# Minibinder variants against I-Kappa-B like protein C1

A phenylalanine, set beside a proline on a helix, was the most distinctive residue of this site on I-Kappa-B like protein C1. A 66-residue minibinder faced it and the surrounding surface with two helices and their adjoining loops. All structures and binding outcomes here were computed, and none was checked by experiment.

Target sequence: MERQCSTKSQSWCVRTAEDEENNFMMICRKGNVYELMELAPFISVDGHLLHKYDHRGRQCIHMVALYDRKNAIMKIEILVNMGADINARERNTGNSLLHIAVKTKNYELAEWLCREPTVNLGAINYEHHTAYHMAYYLHDEKMKELLITNRAVCDNPEGIKMSEDDISDFSSDN

Starting binder: PTFRVDPEPDASPAARAYLDWLNDAAQAKLDRDPGLYSEDRERRSEAYFARNADFYGRIYERLVNQ

Predicted complex (target, then binder):
């Protein structure tokens, strides 16, 4: 009589690398914060999943920002503390987390990212747009004001001019 | 296999609550799926969570107060 473990393959007791990746990414997209925290002890010391790209050029932090608006901040805090790169870019667009926050109209995430000292607020994507550019082209006045208030405004990119209405202390001539 | 992270003697109440939860939840997950066990992963993970208990305690406190 053969036991399933008699070959010492350990495959019946150990998930494949693909299964582990799929479960981790599913929790990032659709799991709650408790589910991520439950899994963390078993993946935290092997940082390769934290930096791995899916087929759409996204790392786990991008998946969280795109698919879990409610829990994005807490999940990103956990993932970064485990070793994820808060400044990682989507491979196919060059978008940062701040670009994704703008694109998804996640004002809470955008504000949180602006307050994080290690976040590169001036990152440009492959269209040569900062997150402020993206908010400007989307006509998202709330996001524009949020980014201005939190000093996430860079030099005007090519093709964008600040209107005279956007300059509040214009009267100072010298 | 077992999973256990002990709090530091001066751990905050939030860190202690988190570690109590973590130890129970992670052990239950390990009991259901022993294939999650790895001695190297467990050793590094225990050191990581002991070192970071205050951080996770603050996250846990925010969660239970939602």
């Amino acid at each position: 009589m053969e036991r399933q473990c008699s070959t010492k393959s350990q495959s019946w007791c150990v998930r494949t690398a693909e299964d582990e990746e799929n479960n981790f990414m599913m929790i990032c997209r659709k799991g709650n914060v408790y589910e991520l925290m439950e899994l963390a002890p078993f993946i935290s010391v092997d940082g390769h999943l934290l930096h791995k790209y899916d087929h759409r050029g996204r790392q786990c932090i991008h998946m969280v920002a795109l698919y879990d608006r409610k829990n994005a901040i807490m999940k990103i805090e956990i993932l970064v503390n485990m070793g994820a790169d808060i400044n990682a870019r989507e491979r196919n667009t060059g978008n940062s987390l701040l670009h994704i926050a703008v694109k998804t109209k996640n004002y809470e995430l955008a504000e949180w990212l602006c307050r994080e000292p290690t976040v590169n607020l001036g990152a440009i994507n492959y269209e040569h747009h900062t997150a402020y550019h993206m908010a400007y082209y989307l006509h998202d006045e709330k996001m524009k004001e949020l980014l201005i208030t939190n000093r996430a405004v860079c030099d005007n990119p090519e093709g964008i001019k600040m209107s005279e209405d956007d300059i509040s202390d214009f009267s100072s001539d010298n | 296999p077992t999973f256990r992270v002990d709090p530091e003697p001066d751990a905050s109440p939030a860190a202690r609550a988190y570690l109590d939860w973590l130890n129970d939840a992670a052990q239950a997950k390990l009991d259901r799926d022993p294939g999650l066990y790895s001695e190297d992963r467990e050793r590094r993970s225990e050191a990581y969570f002991a070192r970071n208990a205050d951080f996770y305690g603050r996250i846990y406190e925010r969660l239970v107060n939602q």

Each variant was built on and compared with the reference, meaning the best design up to that point. Mutations always refer to the binder.

## 1. G35D

G35, in the loop between the binder's helices, had no lasting contact with the target. Where G35D was made, predicted affinity was preserved. The aspartate found no partner either, which probably explains the indifference, although binder K29 stopped resting against target E38. The starting design remained the reference.

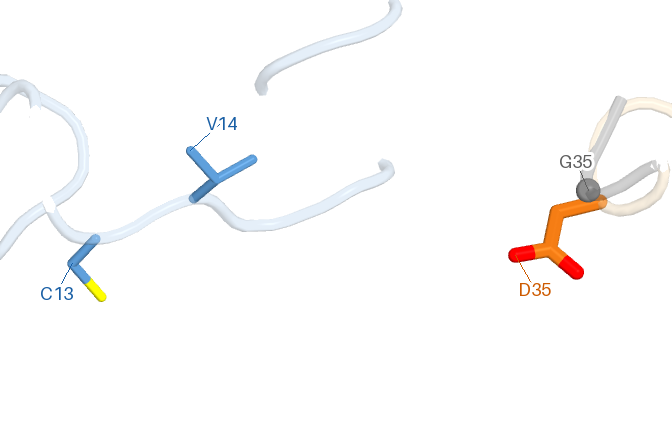
G35D is shown with target C13 and V14, with the old side chain in gray, the new one in orange and target residues in blue. Throughout, dashed lines are the polar contacts of just the one model drawn; some don't hold up in repeat predictions, and the text doesn't count them.

## 2. R44H

R44, on the binder's second helix, lay against V45 in a target loop. Predicted binding after R44H improved, and the variant became the reference. Histidine touched the same valine, so the contacts did not explain the gain. A compact, mostly neutral ring may suit that nonpolar neighbor better than a long, charged chain.

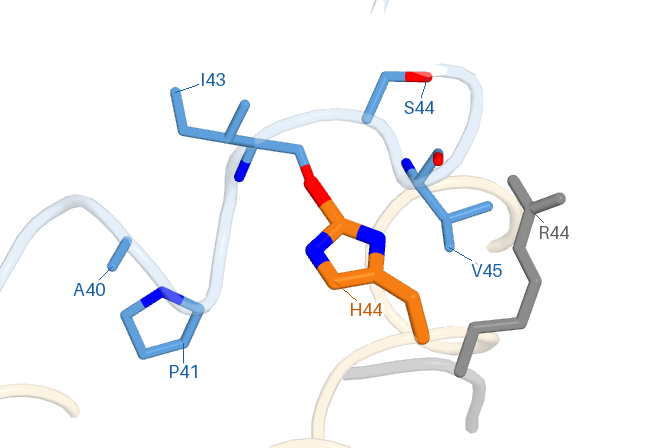
R44H is shown with target A40, P41, I43, S44 and V45.

## 3. W21T

W21, on the first helix, spanned target Y34, M37 and E38. With W21T introduced, computed affinity fell sharply, and tryptophan was kept. Threonine only grazed E38. Binder F3, A26 and K29 also lost contacts, while Y56 and I59 reached target M37. A small polar residue apparently could not replace the broad indole surface.

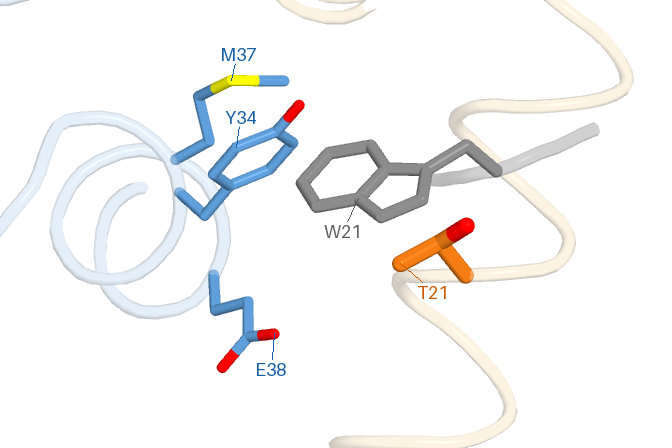
W21T is shown with target Y34, M37 and E38.

## 4. Y60G

From the second helix, Y60 leaned on target Y34 and M37. When the binder took on Y60G, its modelled engagement was impaired, so tyrosine stayed. Glycine held neither contact. Losing the ring probably uncovered this hydrophobic patch, and glycine's flexibility may also have weakened the helix.

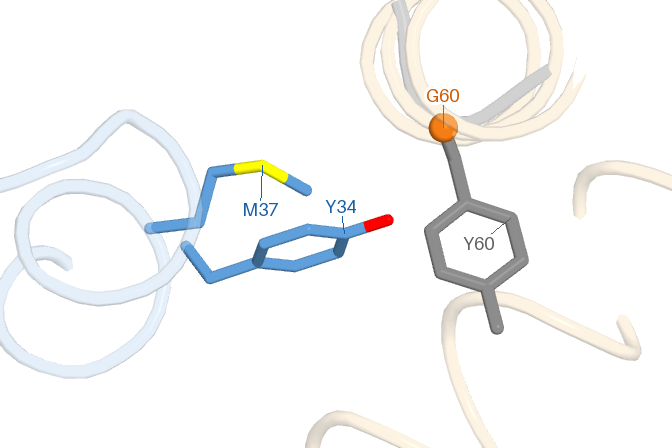
Y60G is shown with target Y34 and M37.

## 5. I59Y

In the reference, I59 on the second helix touched target E77. Where I59Y was made, predicted affinity dropped, and the mutation was set aside. Tyrosine met target M74 and E77 and hydrogen-bonded to the latter. Other contacts formed too, but binder Y18 and Y60 left target M37, and binder R41 lost its salt bridge to target E20. The larger ring may have disturbed more than it added.

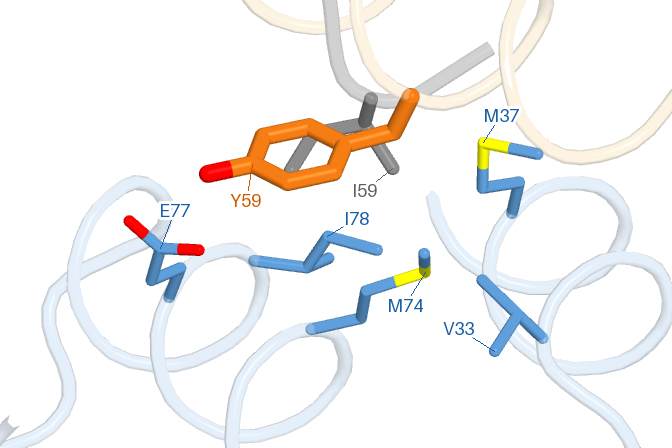
I59Y is shown with target V33, M37, M74, E77 and I78.

## 6. F55Q

F55, on the second helix, covered target E77, I78 and N81. Computed binding after F55Q was essentially unchanged, and the reference stood. Glutamine retained only N81, and binder S45 and Y48 gave up some interactions. New contacts from binder Y56 to target N81 and binder I59 to target M74 may have compensated.

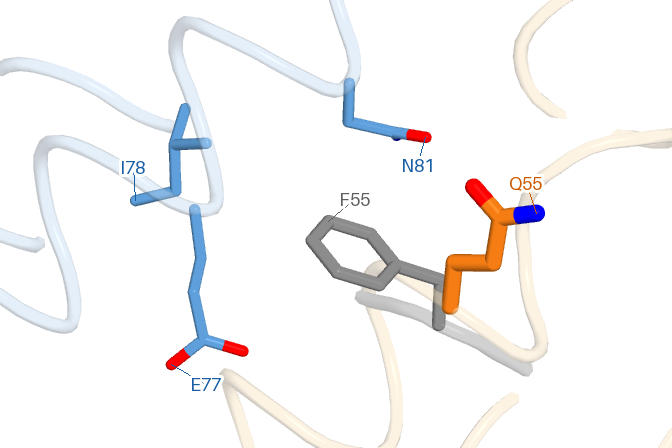
F55Q is shown with target E77, I78 and N81.

## 7. A26V and E42L

A26, on the first helix, touched target F42, while the binder's own E42, on the second, had no stable partner. With A26V and E42L introduced, predicted affinity rose, and both entered the reference.

Valine and leucine each met target F42, as did binder F3 and S45, and binder K29 formed a salt bridge to target E38. Binder L30 left the ring, and F3 and L22 left target P41. A closer nonpolar enclosure of F42 plausibly helped, though neither mutation was tested alone.

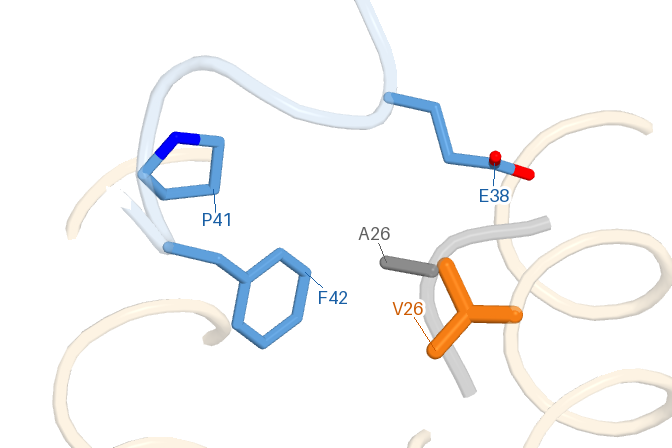
A26V is shown with target E38, P41 and F42.

## 8. F3E and F55Y

F3, in the binder's N-terminal loop, rested on target F42, and F55 lay across target E77, I78 and N81. When the binder took on F3E and F55Y, its predicted engagement was severely impaired. Neither was kept.

Glutamate made no lasting contact, and binder L42 also lost target F42, although binder R41 moved against it. Tyrosine hydrogen-bonded to the E77 backbone and kept N81, but lost I78. Placing a charge in the nonpolar cluster around F42 may have been costly, but the two effects could not be separated.

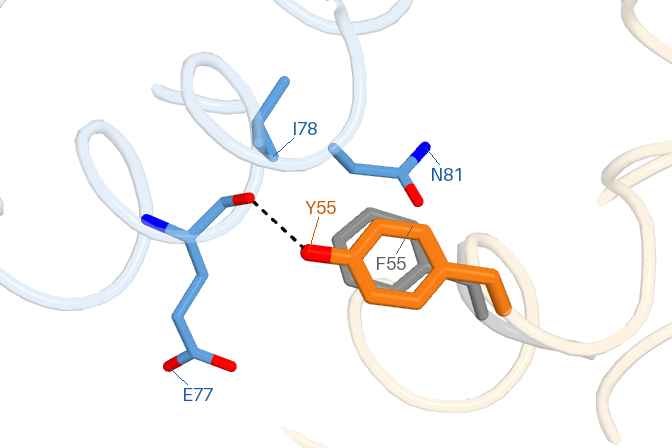
F55Y is shown with target E77, I78 and N81.

## 9. F55L

This variant changed only F55, the ring over target E77, I78 and N81. Where F55L was made, modelled affinity declined, so phenylalanine stayed. Leucine reached only N81. Glutamine had shed the same contacts without penalty in an earlier reference, so that loss alone did not explain the result. Its amide may suit the polar N81 better than leucine does.

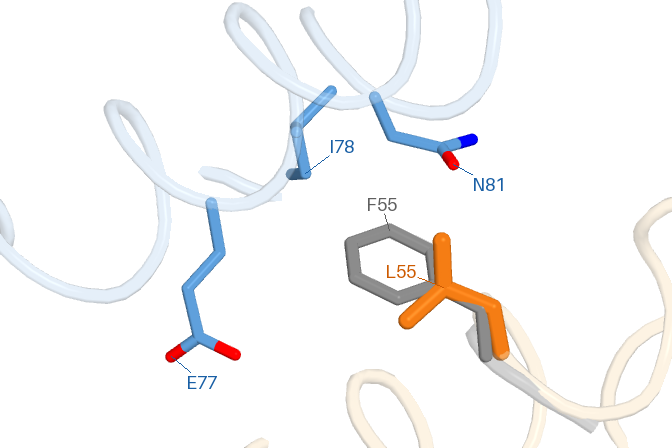
F55L is shown with target E77, I78 and N81.

## 10. A25I

A25, on the first helix, only brushed target E38. Predicted binding after A25I was about the same, and alanine was retained. Isoleucine made fuller contact with E38, but extra hydrocarbon beside a charged side chain probably offered little.

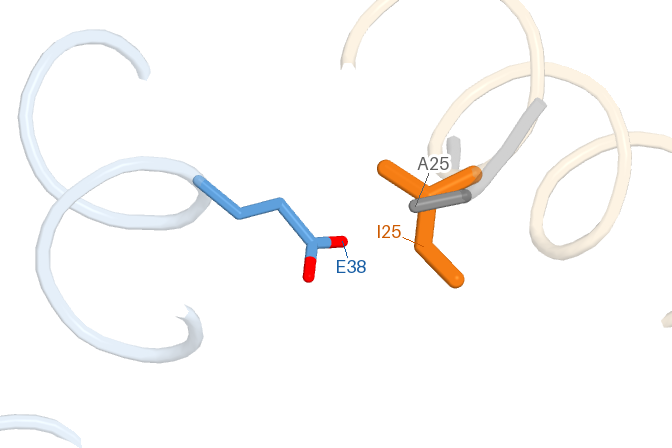
A25I is shown with target E38.

## 11. L63N

L63, near the end of the second helix, sat among target V33, Y34 and M74. With L63N introduced, computed affinity fell, and the reference kept leucine. Asparagine stayed beside V33 and Y34 but lost M74, which binder I59 picked up. A polar amide was probably a poor match for this largely hydrophobic patch.

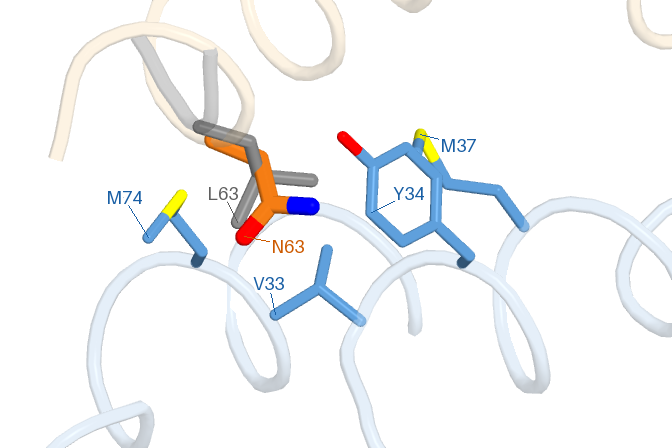
L63N is shown with target V33, Y34, M37 and M74.

## 12. Y18R and F49Y

Y18, on the first helix, contacted target M37, and F49, on the second, contacted target P41. When the binder took on Y18R and F49Y, its expected engagement was greatly impaired, and both were discarded.

Each new residue kept its partner, and arginine added a hydrogen bond to the M37 backbone, while binder I59 lost target E77. These modest shifts did not account for so large a drop. A charge beside methionine or a buried hydroxyl beside proline could have contributed.

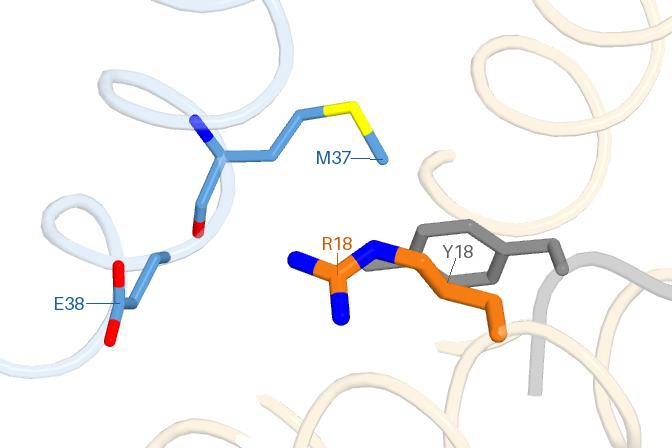
Y18R is shown with target M37 and E38.

## 13. R62I

R62, late in the second helix, lay along target M74 and formed a salt bridge with target E77. Where R62I was made, predicted affinity decreased, so arginine stayed. Isoleucine preserved the M74 contact but could not pair with E77, making the missing salt bridge the likely cause.

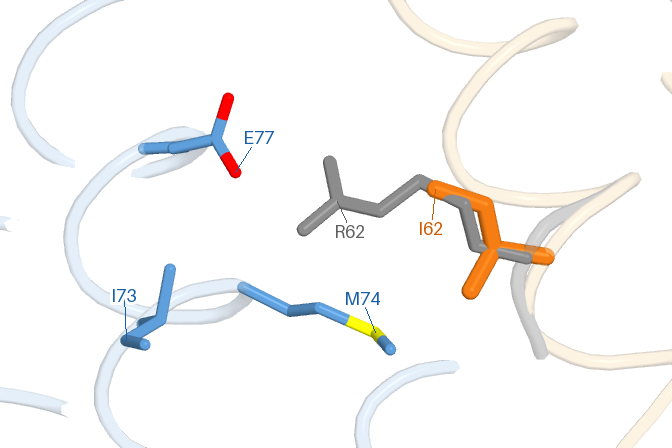
R62I is shown with target I73, M74 and E77.

## 14. F49V

F49, which faced target P41 from the second helix, was here mutated alone. Modelled binding after F49V improved, and this variant became the reference. Valine still touched P41, and binder Y18 lost target M37, so the contacts offered no clear explanation. A smaller nonpolar residue may fit more easily against the proline, a reading compatible with the earlier variant containing F49Y.

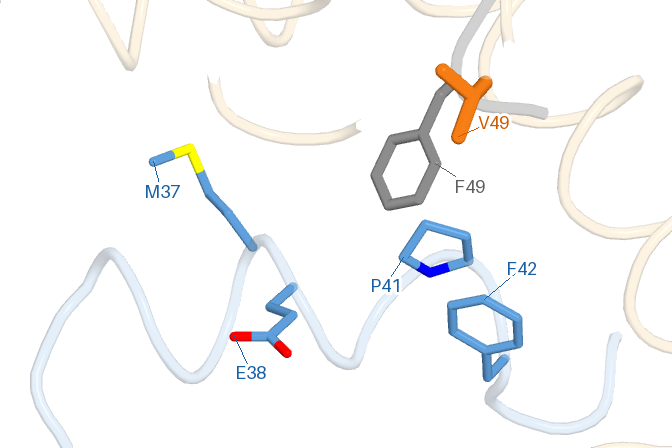
F49V is shown with target M37, E38, P41 and F42.

## 15. Y48K

In this reference, Y48 on the second helix rested against target P41. With Y48K introduced, predicted affinity held steady, and the mutation was not carried forward. Lysine kept that contact and hydrogen-bonded to the backbone of target P41 and I43. The cost of desolvating and ordering a lysine may have cancelled the benefit.

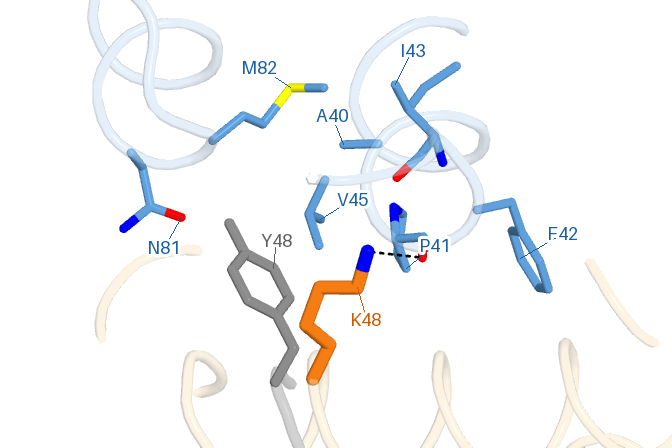
Y48K is shown with target P41, I43 and nearby residues, including N81 and M82.

## 16. Y56M

Y56, on the second helix, bridged target M37 and I78. When the binder took on Y56M, its computed engagement was preserved, and the reference stood. Methionine held M37 but lost I78. Binder Y18 and Y60 regained M37 and binder Y48 reached target S44, perhaps making up the difference.

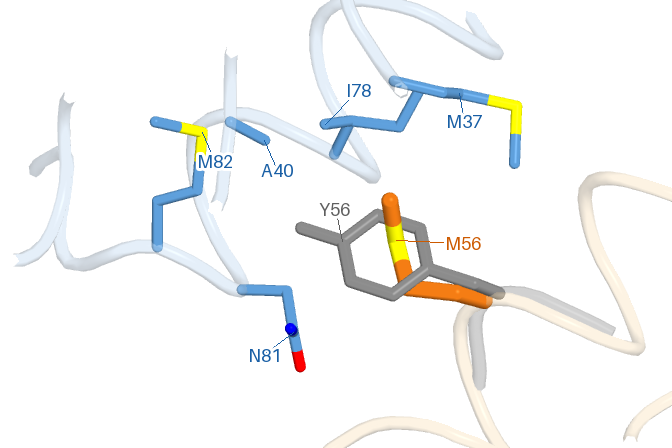
Y56M is shown with target M37, A40, I78, N81 and M82.

## 17. D33H

D33, in the loop between the helices, formed a salt bridge with target R15. Where D33H was made, predicted affinity stayed level, and aspartate was retained. Histidine lost the bridge and merely skimmed target T7 and W12. This charge pair was probably worth little, as is common where water competes for both partners.

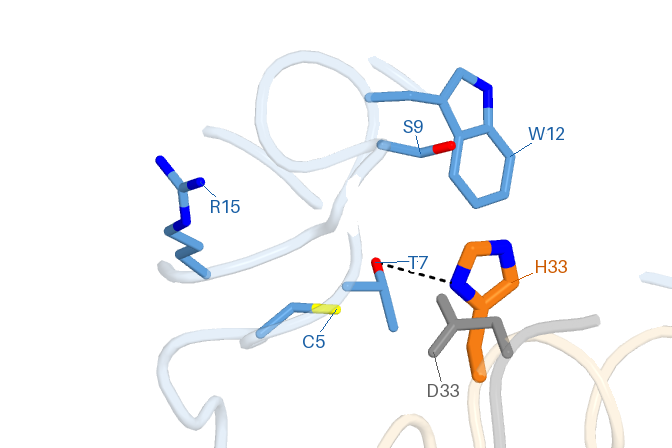
D33H is shown with target C5, T7, S9, W12 and R15.

## 18. K29R and I59V

K29, on the first helix, lay against target E38 and paired with its charge, while I59, on the second, touched target M37, E77 and I78. Predicted binding after K29R and I59V was about unchanged, and neither was adopted. Arginine kept the salt bridge without the close packing, and valine kept M37 and I78 but lost E77. Both conservative changes seemed to preserve the essentials, though opposing effects could have cancelled.

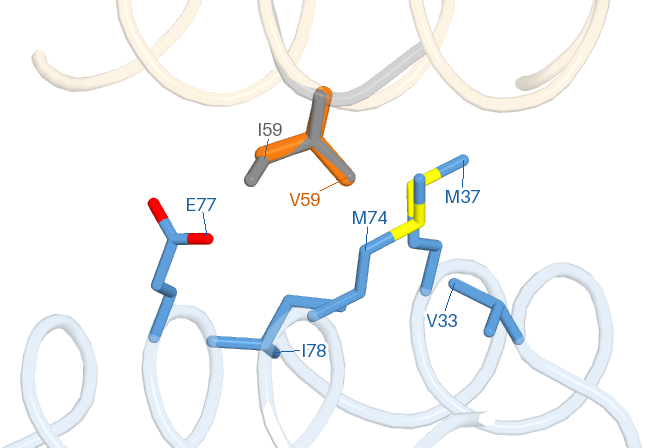
I59V is shown with target V33, M37, M74, E77 and I78.

## The resulting design

The best design overall was variant 14, which carried A26V, E42L, R44H and F49V. Its predicted binding was far better than that of the start, and its interface was modelled with confidence.

Final binder: PTFRVDPEPDASPAARAYLDWLNDAVQAKLDRDPGLYSEDRLRHSEAYVARNADFYGRIYERLVNQ

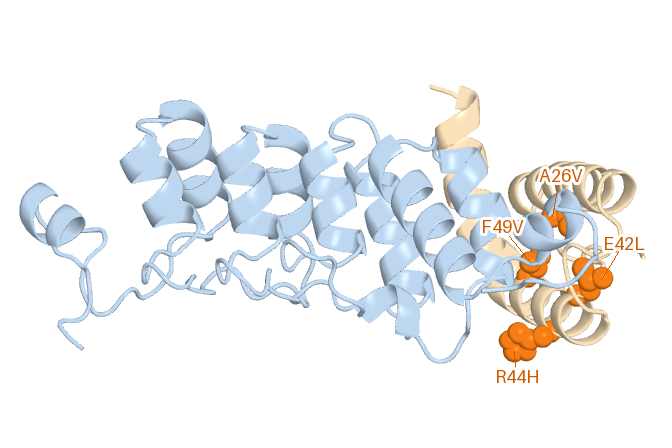
The whole final complex is shown with the target in pale blue, the binder in pale orange and side chains that differ from the start as orange spheres.

## What the target wanted from a binder

The predictions favored nonpolar cover for target F42, supplied by binder F3, V26 and L42, although their individual shares were not resolved. Nearby, they preferred compact residues: valine at binder position 49 against target P41, and histidine at 44 against target V45.

Around target Y34 and M37, they favored large aromatics, above all binder W21 and also Y60, with hydrophobic L63 reaching target V33 and M74. Along target M74 to N81, they favored a positive charge at binder position 62 to pair with E77, and a branched aliphatic residue at 59. Position 55 accepted phenylalanine or glutamine, but leucine fared worse. Binder positions 25, 33, 35, 48 and 56 tolerated the substitutions tried.

The predictions argued against shrinking binder W21 or Y60, making L63 polar, removing the charge of R62 or putting a bulky ring at 59. They also strongly disfavored the pairs F3E with F55Y and Y18R with F49Y. Added hydrogen bonds did not by themselves improve predicted binding, which seemed to depend more on nonpolar side chains of a fitting size.